The binder covers a largely helical surface of 3-isopropylmalate dehydratase, where exposed aromatic and aliphatic side chains lie among charged and polar ones. It is a 65-residue minibinder that lays two helices across this surface. All structures and binding effects described here are computed, and none has been measured.

Target sequence: MKKIEGKVLFLDRSDINTDEIIPARYLTEISKQALKPYLLEDLKLGGFNPKTDIDGKSVVISRRNFGCGSSREHAPWAFEVNGIRAIIAVNFARIFRQNMFNRGMLAVELDEKVIDEIFADFAGRDCDCSIAADTENGGTIRLRSGGTGGLTKTYPFVLNGFRRALVESGGWLGYAEQNY

Starting binder sequence: DRRRREFLERLESLLREHIARQAAAAEEAARRGRGRGSDEDADEENNQEMQNALREEVREYKRQQ

In the starting model, helix 1 of the binder runs past target residues E177, L173, E73 and S71, while helix 2 passes R94, Q98, W172 and Y180. Mutations always refer to the binder. Each variant is made from, and compared with, the current lead, which is initially the starting design.

## Variant 1: R16H+R55E

Binder R16 forms a salt bridge with target E73 and lies against W77, while binder R55 rests on target Y180. With R16H+R55E, the current lead is predicted to remain by far the better binder. The variant cannot be placed reliably on the target. Histidine is shorter than arginine and mostly neutral, and glutamate reverses the charge beside an aromatic ring, so either could be responsible.

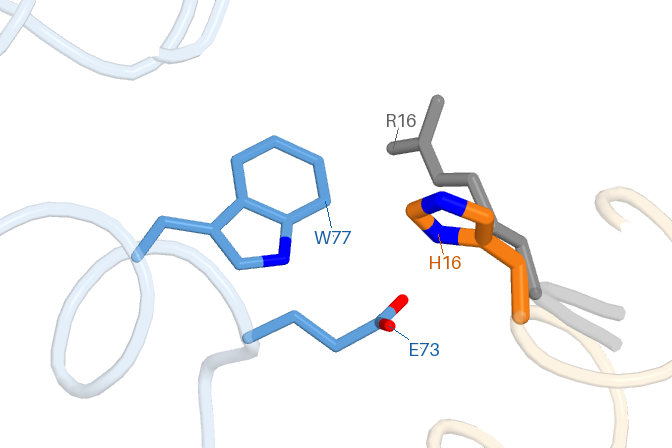
R16H, overlaid on the earlier design's pose near target E73 and W77, with the old side chain gray, the new one orange and target residues blue. The close-ups each come from a single predicted structure, whose polar contacts are dashed; only those that persist from model to model count as bonds in the text.

## Variant 2: R55Y+V58W

Binder R55 and V58 both contact target Y180. The predicted verdict on R55Y+V58W is a severely impaired binder. No dependable binding geometry emerges. Two bulky rings on neighbouring helical turns may crowd Y180, although their effects cannot be separated.

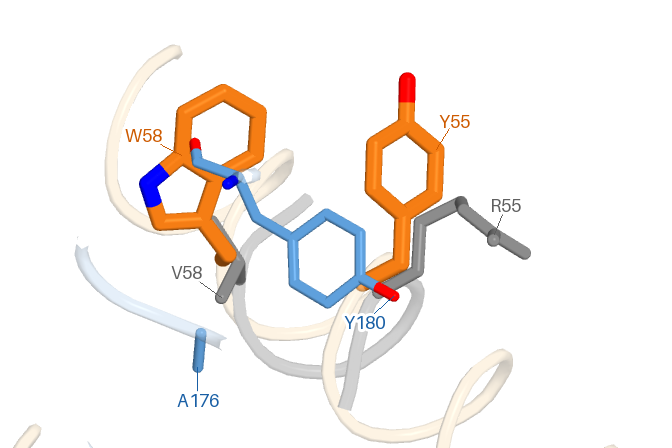
R55Y+V58W, overlaid on the earlier design's pose near target A176 and Y180.

## Variant 3: K62R

Binder K62 hydrogen-bonds to the backbone of target Y180. With K62R present, the binder's hold is expected to stay about the same. Arginine keeps that bond, and binder L54 gains contact with target A176. Either long, basic side chain appears able to serve as the donor. The lead is unchanged.

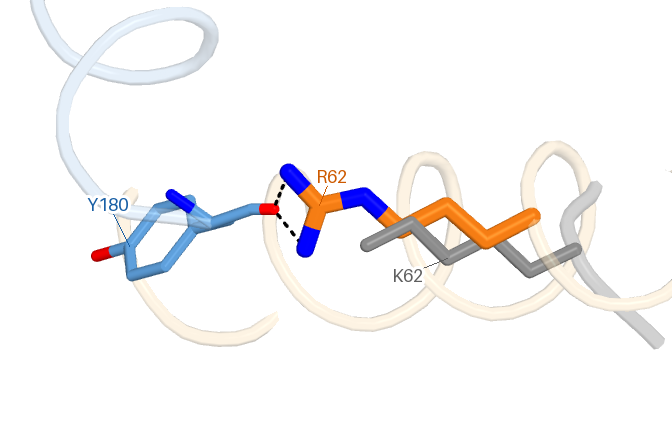
K62R beside target Y180.

## Variant 4: M50L

Binder M50 lies against target W172. The M50L variant is predicted to bind much more loosely than the current lead, and its position on the target is uncertain. Leucine is also hydrophobic, but it is shorter and branched, which suggests that the indole ring is better served by methionine's flexible, sulfur-containing chain.

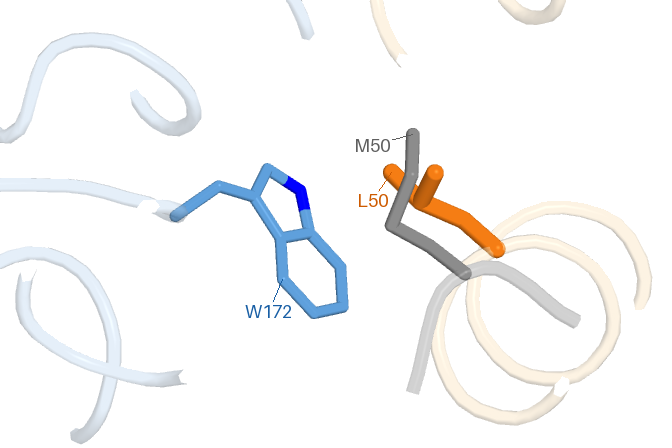
M50L beside target W172.

## Variant 5: I19N

Binder I19 sits against target E73 and N102. The computed effect of I19N is a decrease in binding. The model does not settle on a trustworthy arrangement. One possible cause is the cost of stripping water from a polar amide without giving it well-placed hydrogen-bond partners.

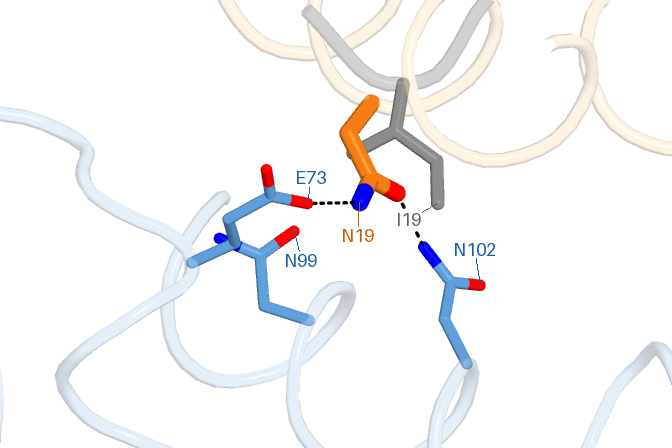
I19N near target E73, N99 and N102.

## Variant 6: L54F

Binder L54 touches target W172 and Y180. The complex bearing L54F is predicted to be looser than that of the current lead. Its contacts cannot be read with confidence. A larger, rigid ring may be difficult to accommodate among the side chains that surround it in this design.

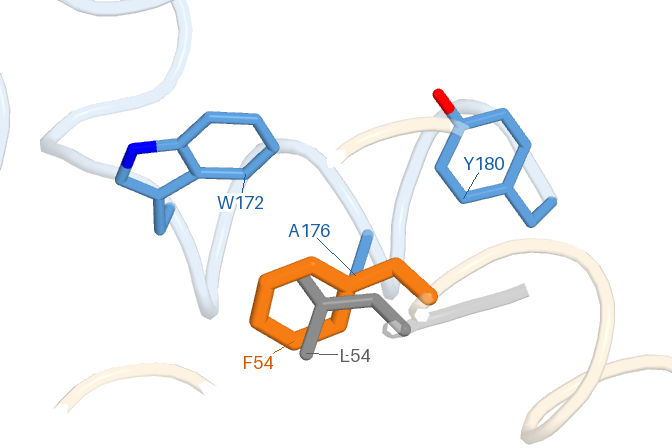
L54F near target W172, A176 and Y180.

## Variant 7: E40W+N47V+Q51I

Binder E40 forms a salt bridge with target R163. Binder N47 and Q51 both touch target F162 and W172, and they hydrogen-bond to Q98 and Y175, respectively. Against E40W+N47V+Q51I, the current lead is predicted to be much the stronger binder. No reliable pose is obtained. The hydrophobic replacements cannot make the original polar interactions, which plausibly explains the loss without singling out one mutation.

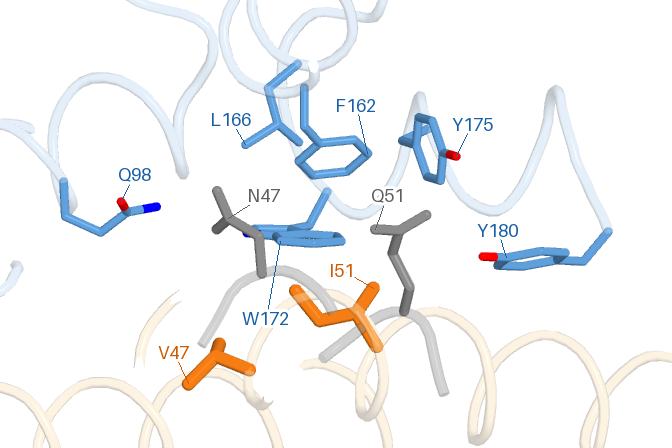
N47V and Q51I, overlaid on the earlier design's pose near target Q98, F162, W172 and Y175.

## Variant 8: L15Y+E40L

Binder L15 nestles against target W172 and L173, and binder E40 pairs with target R163. L15Y+E40L is computed to impair binding heavily. The placement of the binder becomes doubtful. Tyrosine may be too large for the leucine's niche, and E40L removes a complementary charge; either or both could matter.

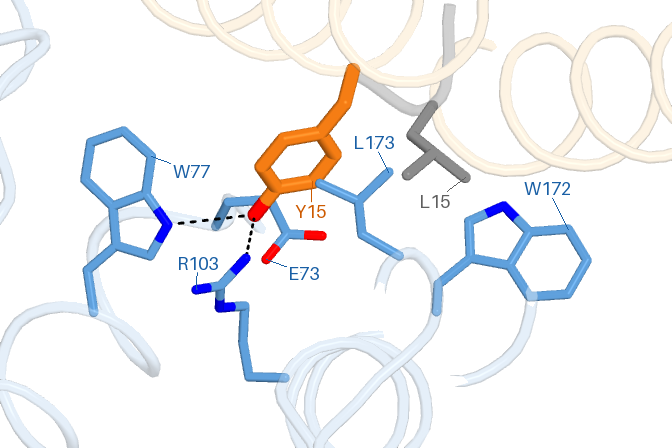
L15Y near target W77, R103, W172 and L173.

## Variant 9: E27S+Q51I

Binder E27 hydrogen-bonds to the side chain and backbone of target S71. Binder Q51 bonds to target Y175 and touches F162 and W172. With E27S+Q51I, the binder's hold is expected to loosen. The resulting geometry is uncertain. Serine may fall short of S71, and isoleucine has no polar group to offer a tyrosine hydroxyl, but neither mutation is tested alone.

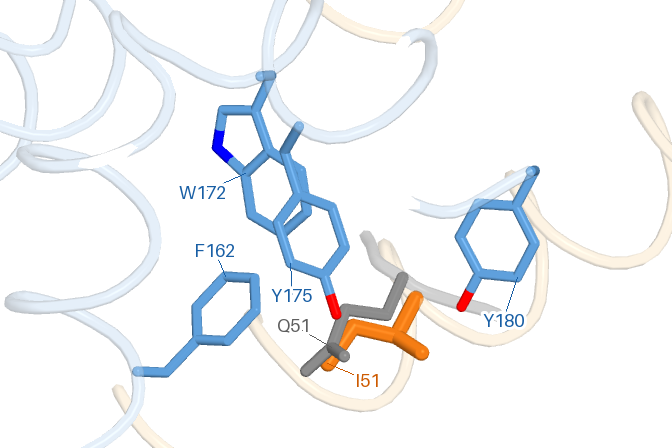
Q51I near target F162, W172, Y175 and Y180.

## Variant 10: E12S+M50R

Binder E12 forms a salt bridge with target K32 and touches L173, while binder M50 rests on target W172. The E12S+M50R variant is predicted to bind far more loosely than the current lead, with no well-defined pose. As with M50L, losing methionine's fit against W172 could contribute, though the removal of the acid at position 12 confounds the comparison.

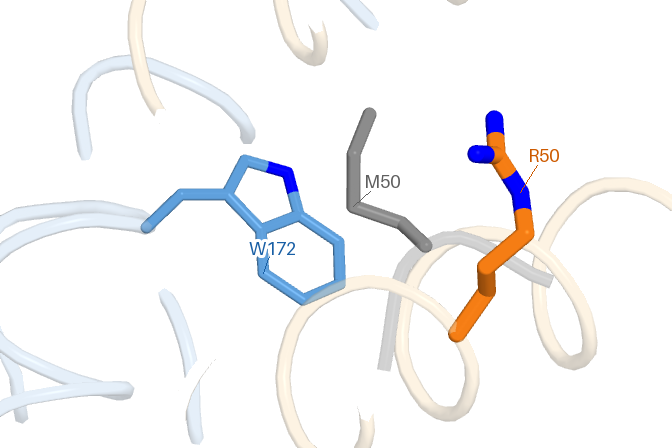
M50R, overlaid on the earlier design's pose beside target W172.

## Variant 11: Q51H

Binder Q51 lies among target F162, W172 and Y175, hydrogen-bonding to the last. The computed effect of Q51H is a large increase in binding. Histidine stays against W172 but exchanges F162 and Y175 for Y180, which it both touches and hydrogen-bonds. Elsewhere, binder E12 loses its salt bridge to target K32, and binder L54 loses contact with Y180.

Imidazole combines a flat ring with polar nitrogens, so it probably suits this aromatic cluster in a way that neither glutamine nor isoleucine can. Q51H is carried forward as the current lead.

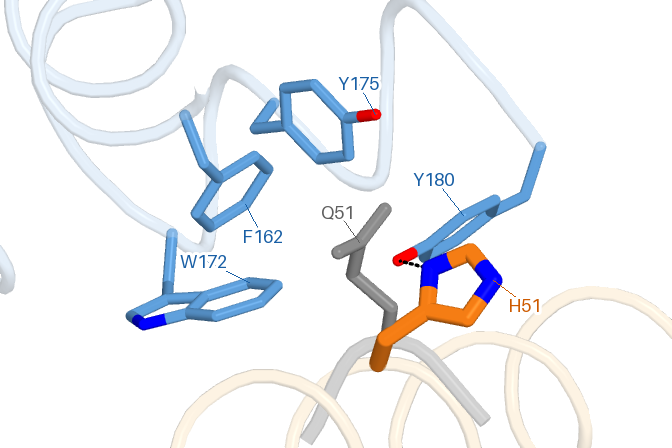
Q51H near target F162, W172, Y175 and Y180.

## Variant 12: N46Y

In the current lead, binder N46 touches and hydrogen-bonds to target Q98. The complex bearing N46Y is predicted to be looser. Tyrosine still touches Q98, but its hydrogen bond goes to target N102. Binder D43 gains a salt bridge with target R97, while binder E40 loses its pairing with R163. The bulky ring may disturb this polar network more than its new bond repays.

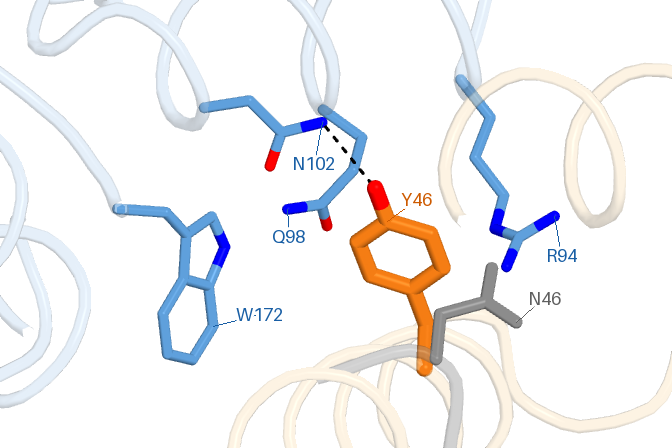
N46Y near target R94, Q98, N102 and W172.

## Variant 13: A42L+N46E

Binder A42 only grazes target R94, and binder N46 bonds to target Q98. The A42L+N46E variant is predicted to outperform the current lead. Leucine now lies against R94, while glutamate forms a salt bridge with it and preserves the Q98 hydrogen bond. Together they appear to complement both the aliphatic stem and the charged tip of the arginine, although their separate contributions are unknown. Both mutations join the lead.

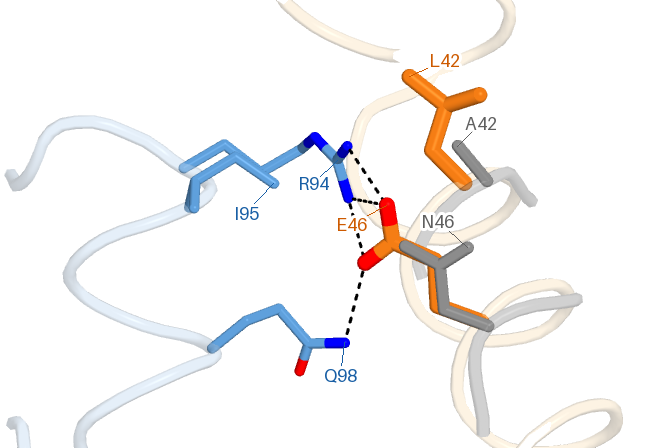
A42L+N46E near target R94, I95 and Q98.

## Variant 14: F7Y

Binder F7 has no persistent contact with the target. F7Y is predicted to give an equivalent binder. Tyrosine just brushes target E177, and binder L11 loses contact with target L173. An added hydroxyl at the edge of the interface seems to offer little, and the lead is retained.

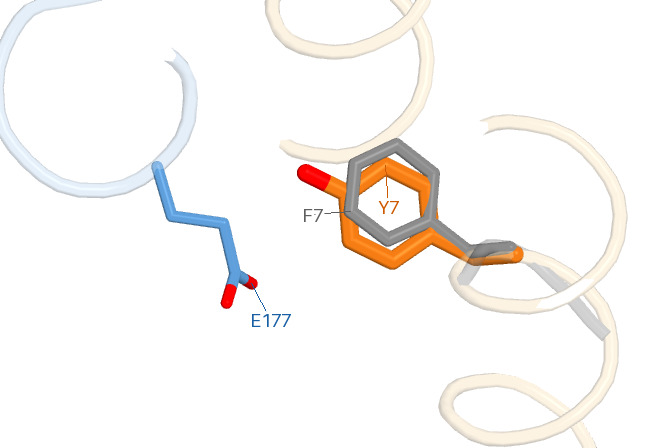
F7Y beside target E177.

## Variant 15: L8M+A23I+L54F

Binder L8 touches target E177, binder A23 touches S71, and binder L54 now lies against W172 and A176. With L8M+A23I+L54F, the hold on the target is expected to remain about level, so the lead stands.

M8 shifts to target L173, I23 adds R72, and F54 adds Y180. However, binder E12 leaves L173, binder I19 trades N102 for N99, and binder E27 loses its bond to the S71 backbone. Binder R16 also approaches the like-charged target R103. Gains and losses may cancel. The contrast with variant 6 suggests that L54F either depends on its surroundings or is offset by the accompanying mutations.

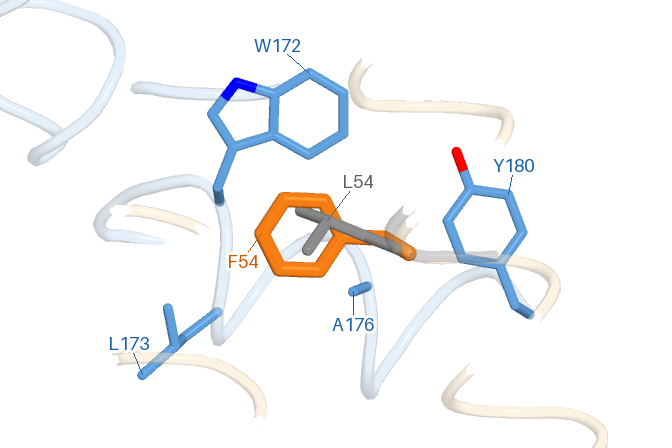
L54F near target W172, L173, A176 and Y180.

## Variant 16: I19A+G37R+V58T

Binder I19 contacts target E73 and N102, binder G37 lies in a loop without steady target contact, and binder V58 touches target A176 and Y180. The I19A+G37R+V58T variant is predicted to bind more tightly than the current lead.

A19 only skims E73, N99 and N102, R37 makes no lasting contact, and T58 retains Y180 alone. Binder L15 gains N102, and the backbone bond of binder K62 moves from Y180 to E177. Binder N47 and L54 lose W172 and A176, respectively. These contacts do not clearly explain the gain. Alanine's tolerance here does suggest that I19N suffers from something other than reduced size, perhaps polarity. All three mutations are carried forward.

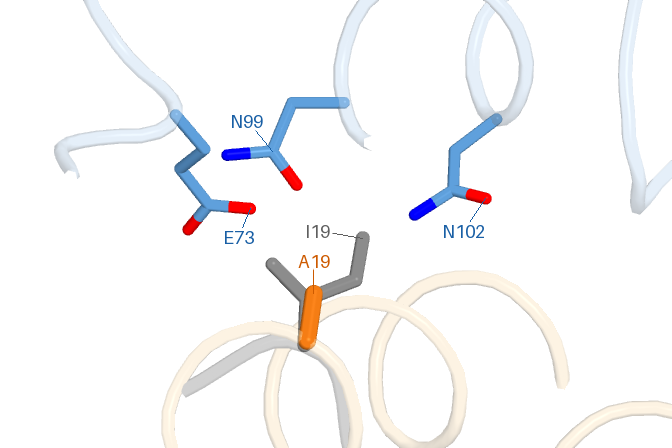
I19A near target E73, N99 and N102.

## Variant 17: K62R

Binder K62 now hydrogen-bonds to the backbone of target E177 and rests on Y180. The computed effect of K62R on binding is essentially nil. Arginine keeps these contacts and adds a bond to the Y180 backbone. As in variant 3, the two basic residues appear interchangeable, and lysine is kept.

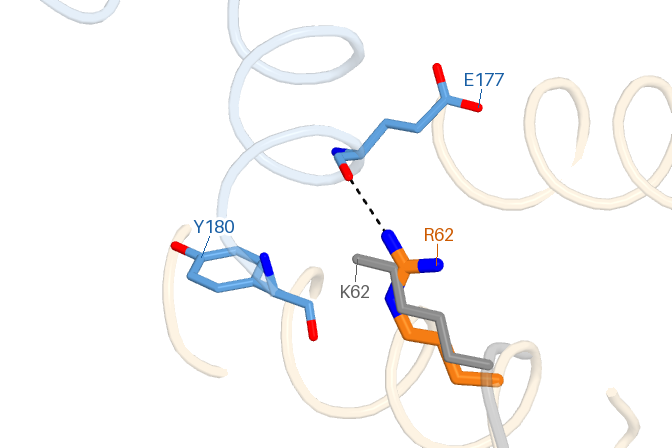
K62R near target E177 and Y180.

## Final design and target preferences

The best design overall is variant 16, which carries I19A+G37R+A42L+N46E+Q51H+V58T. Its interface is modelled with confidence, and it is predicted to bind far better than the starting design.

Final binder sequence: DRRRREFLERLESLLREHAARQAAAAEEAARRGRGRRSDEDLDEEENQEMHNALREETREYKRQQ

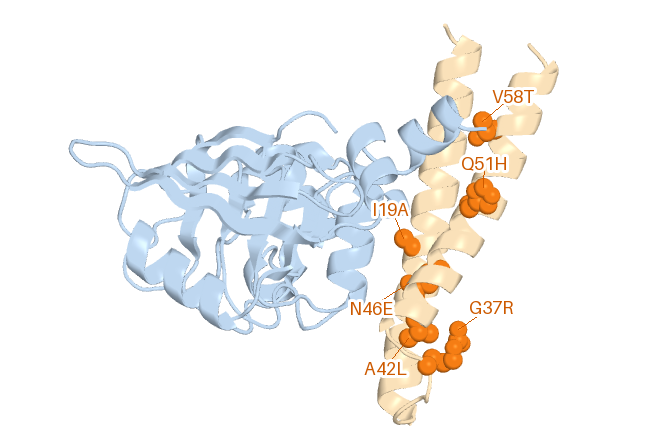
The final complex, with the target pale blue, the binder pale orange and side chains that differ from the start shown as orange spheres.

The predictions favor a close fit around target W172 and Y180. The clearest preferences are binder H51, a polar ring that can hydrogen-bond, and the flexible, nonpolar M50. Binder L15 and L54 also cover W172, while R55 and T58 meet Y180, and position 62 accepts lysine or arginine.

Around target R94, Q98 and R163, the favored arrangement is acidic and polar, with binder D43, E46 and N47 flanked by the nonpolar L42. On helix 1, the final model pairs binder R4 with target E177, E12 with R103, R16 with E73, and E27 with the S71 backbone, although none of these pairings is tested in isolation.

The predictions disfavor leucine at binder position 50, asparagine at 19 and tyrosine at 46. Combined mutations also argue, less directly, against large aromatics at 15, 55 and 58, and against replacing the polar residues at 40, 47 and 51 with hydrophobic ones.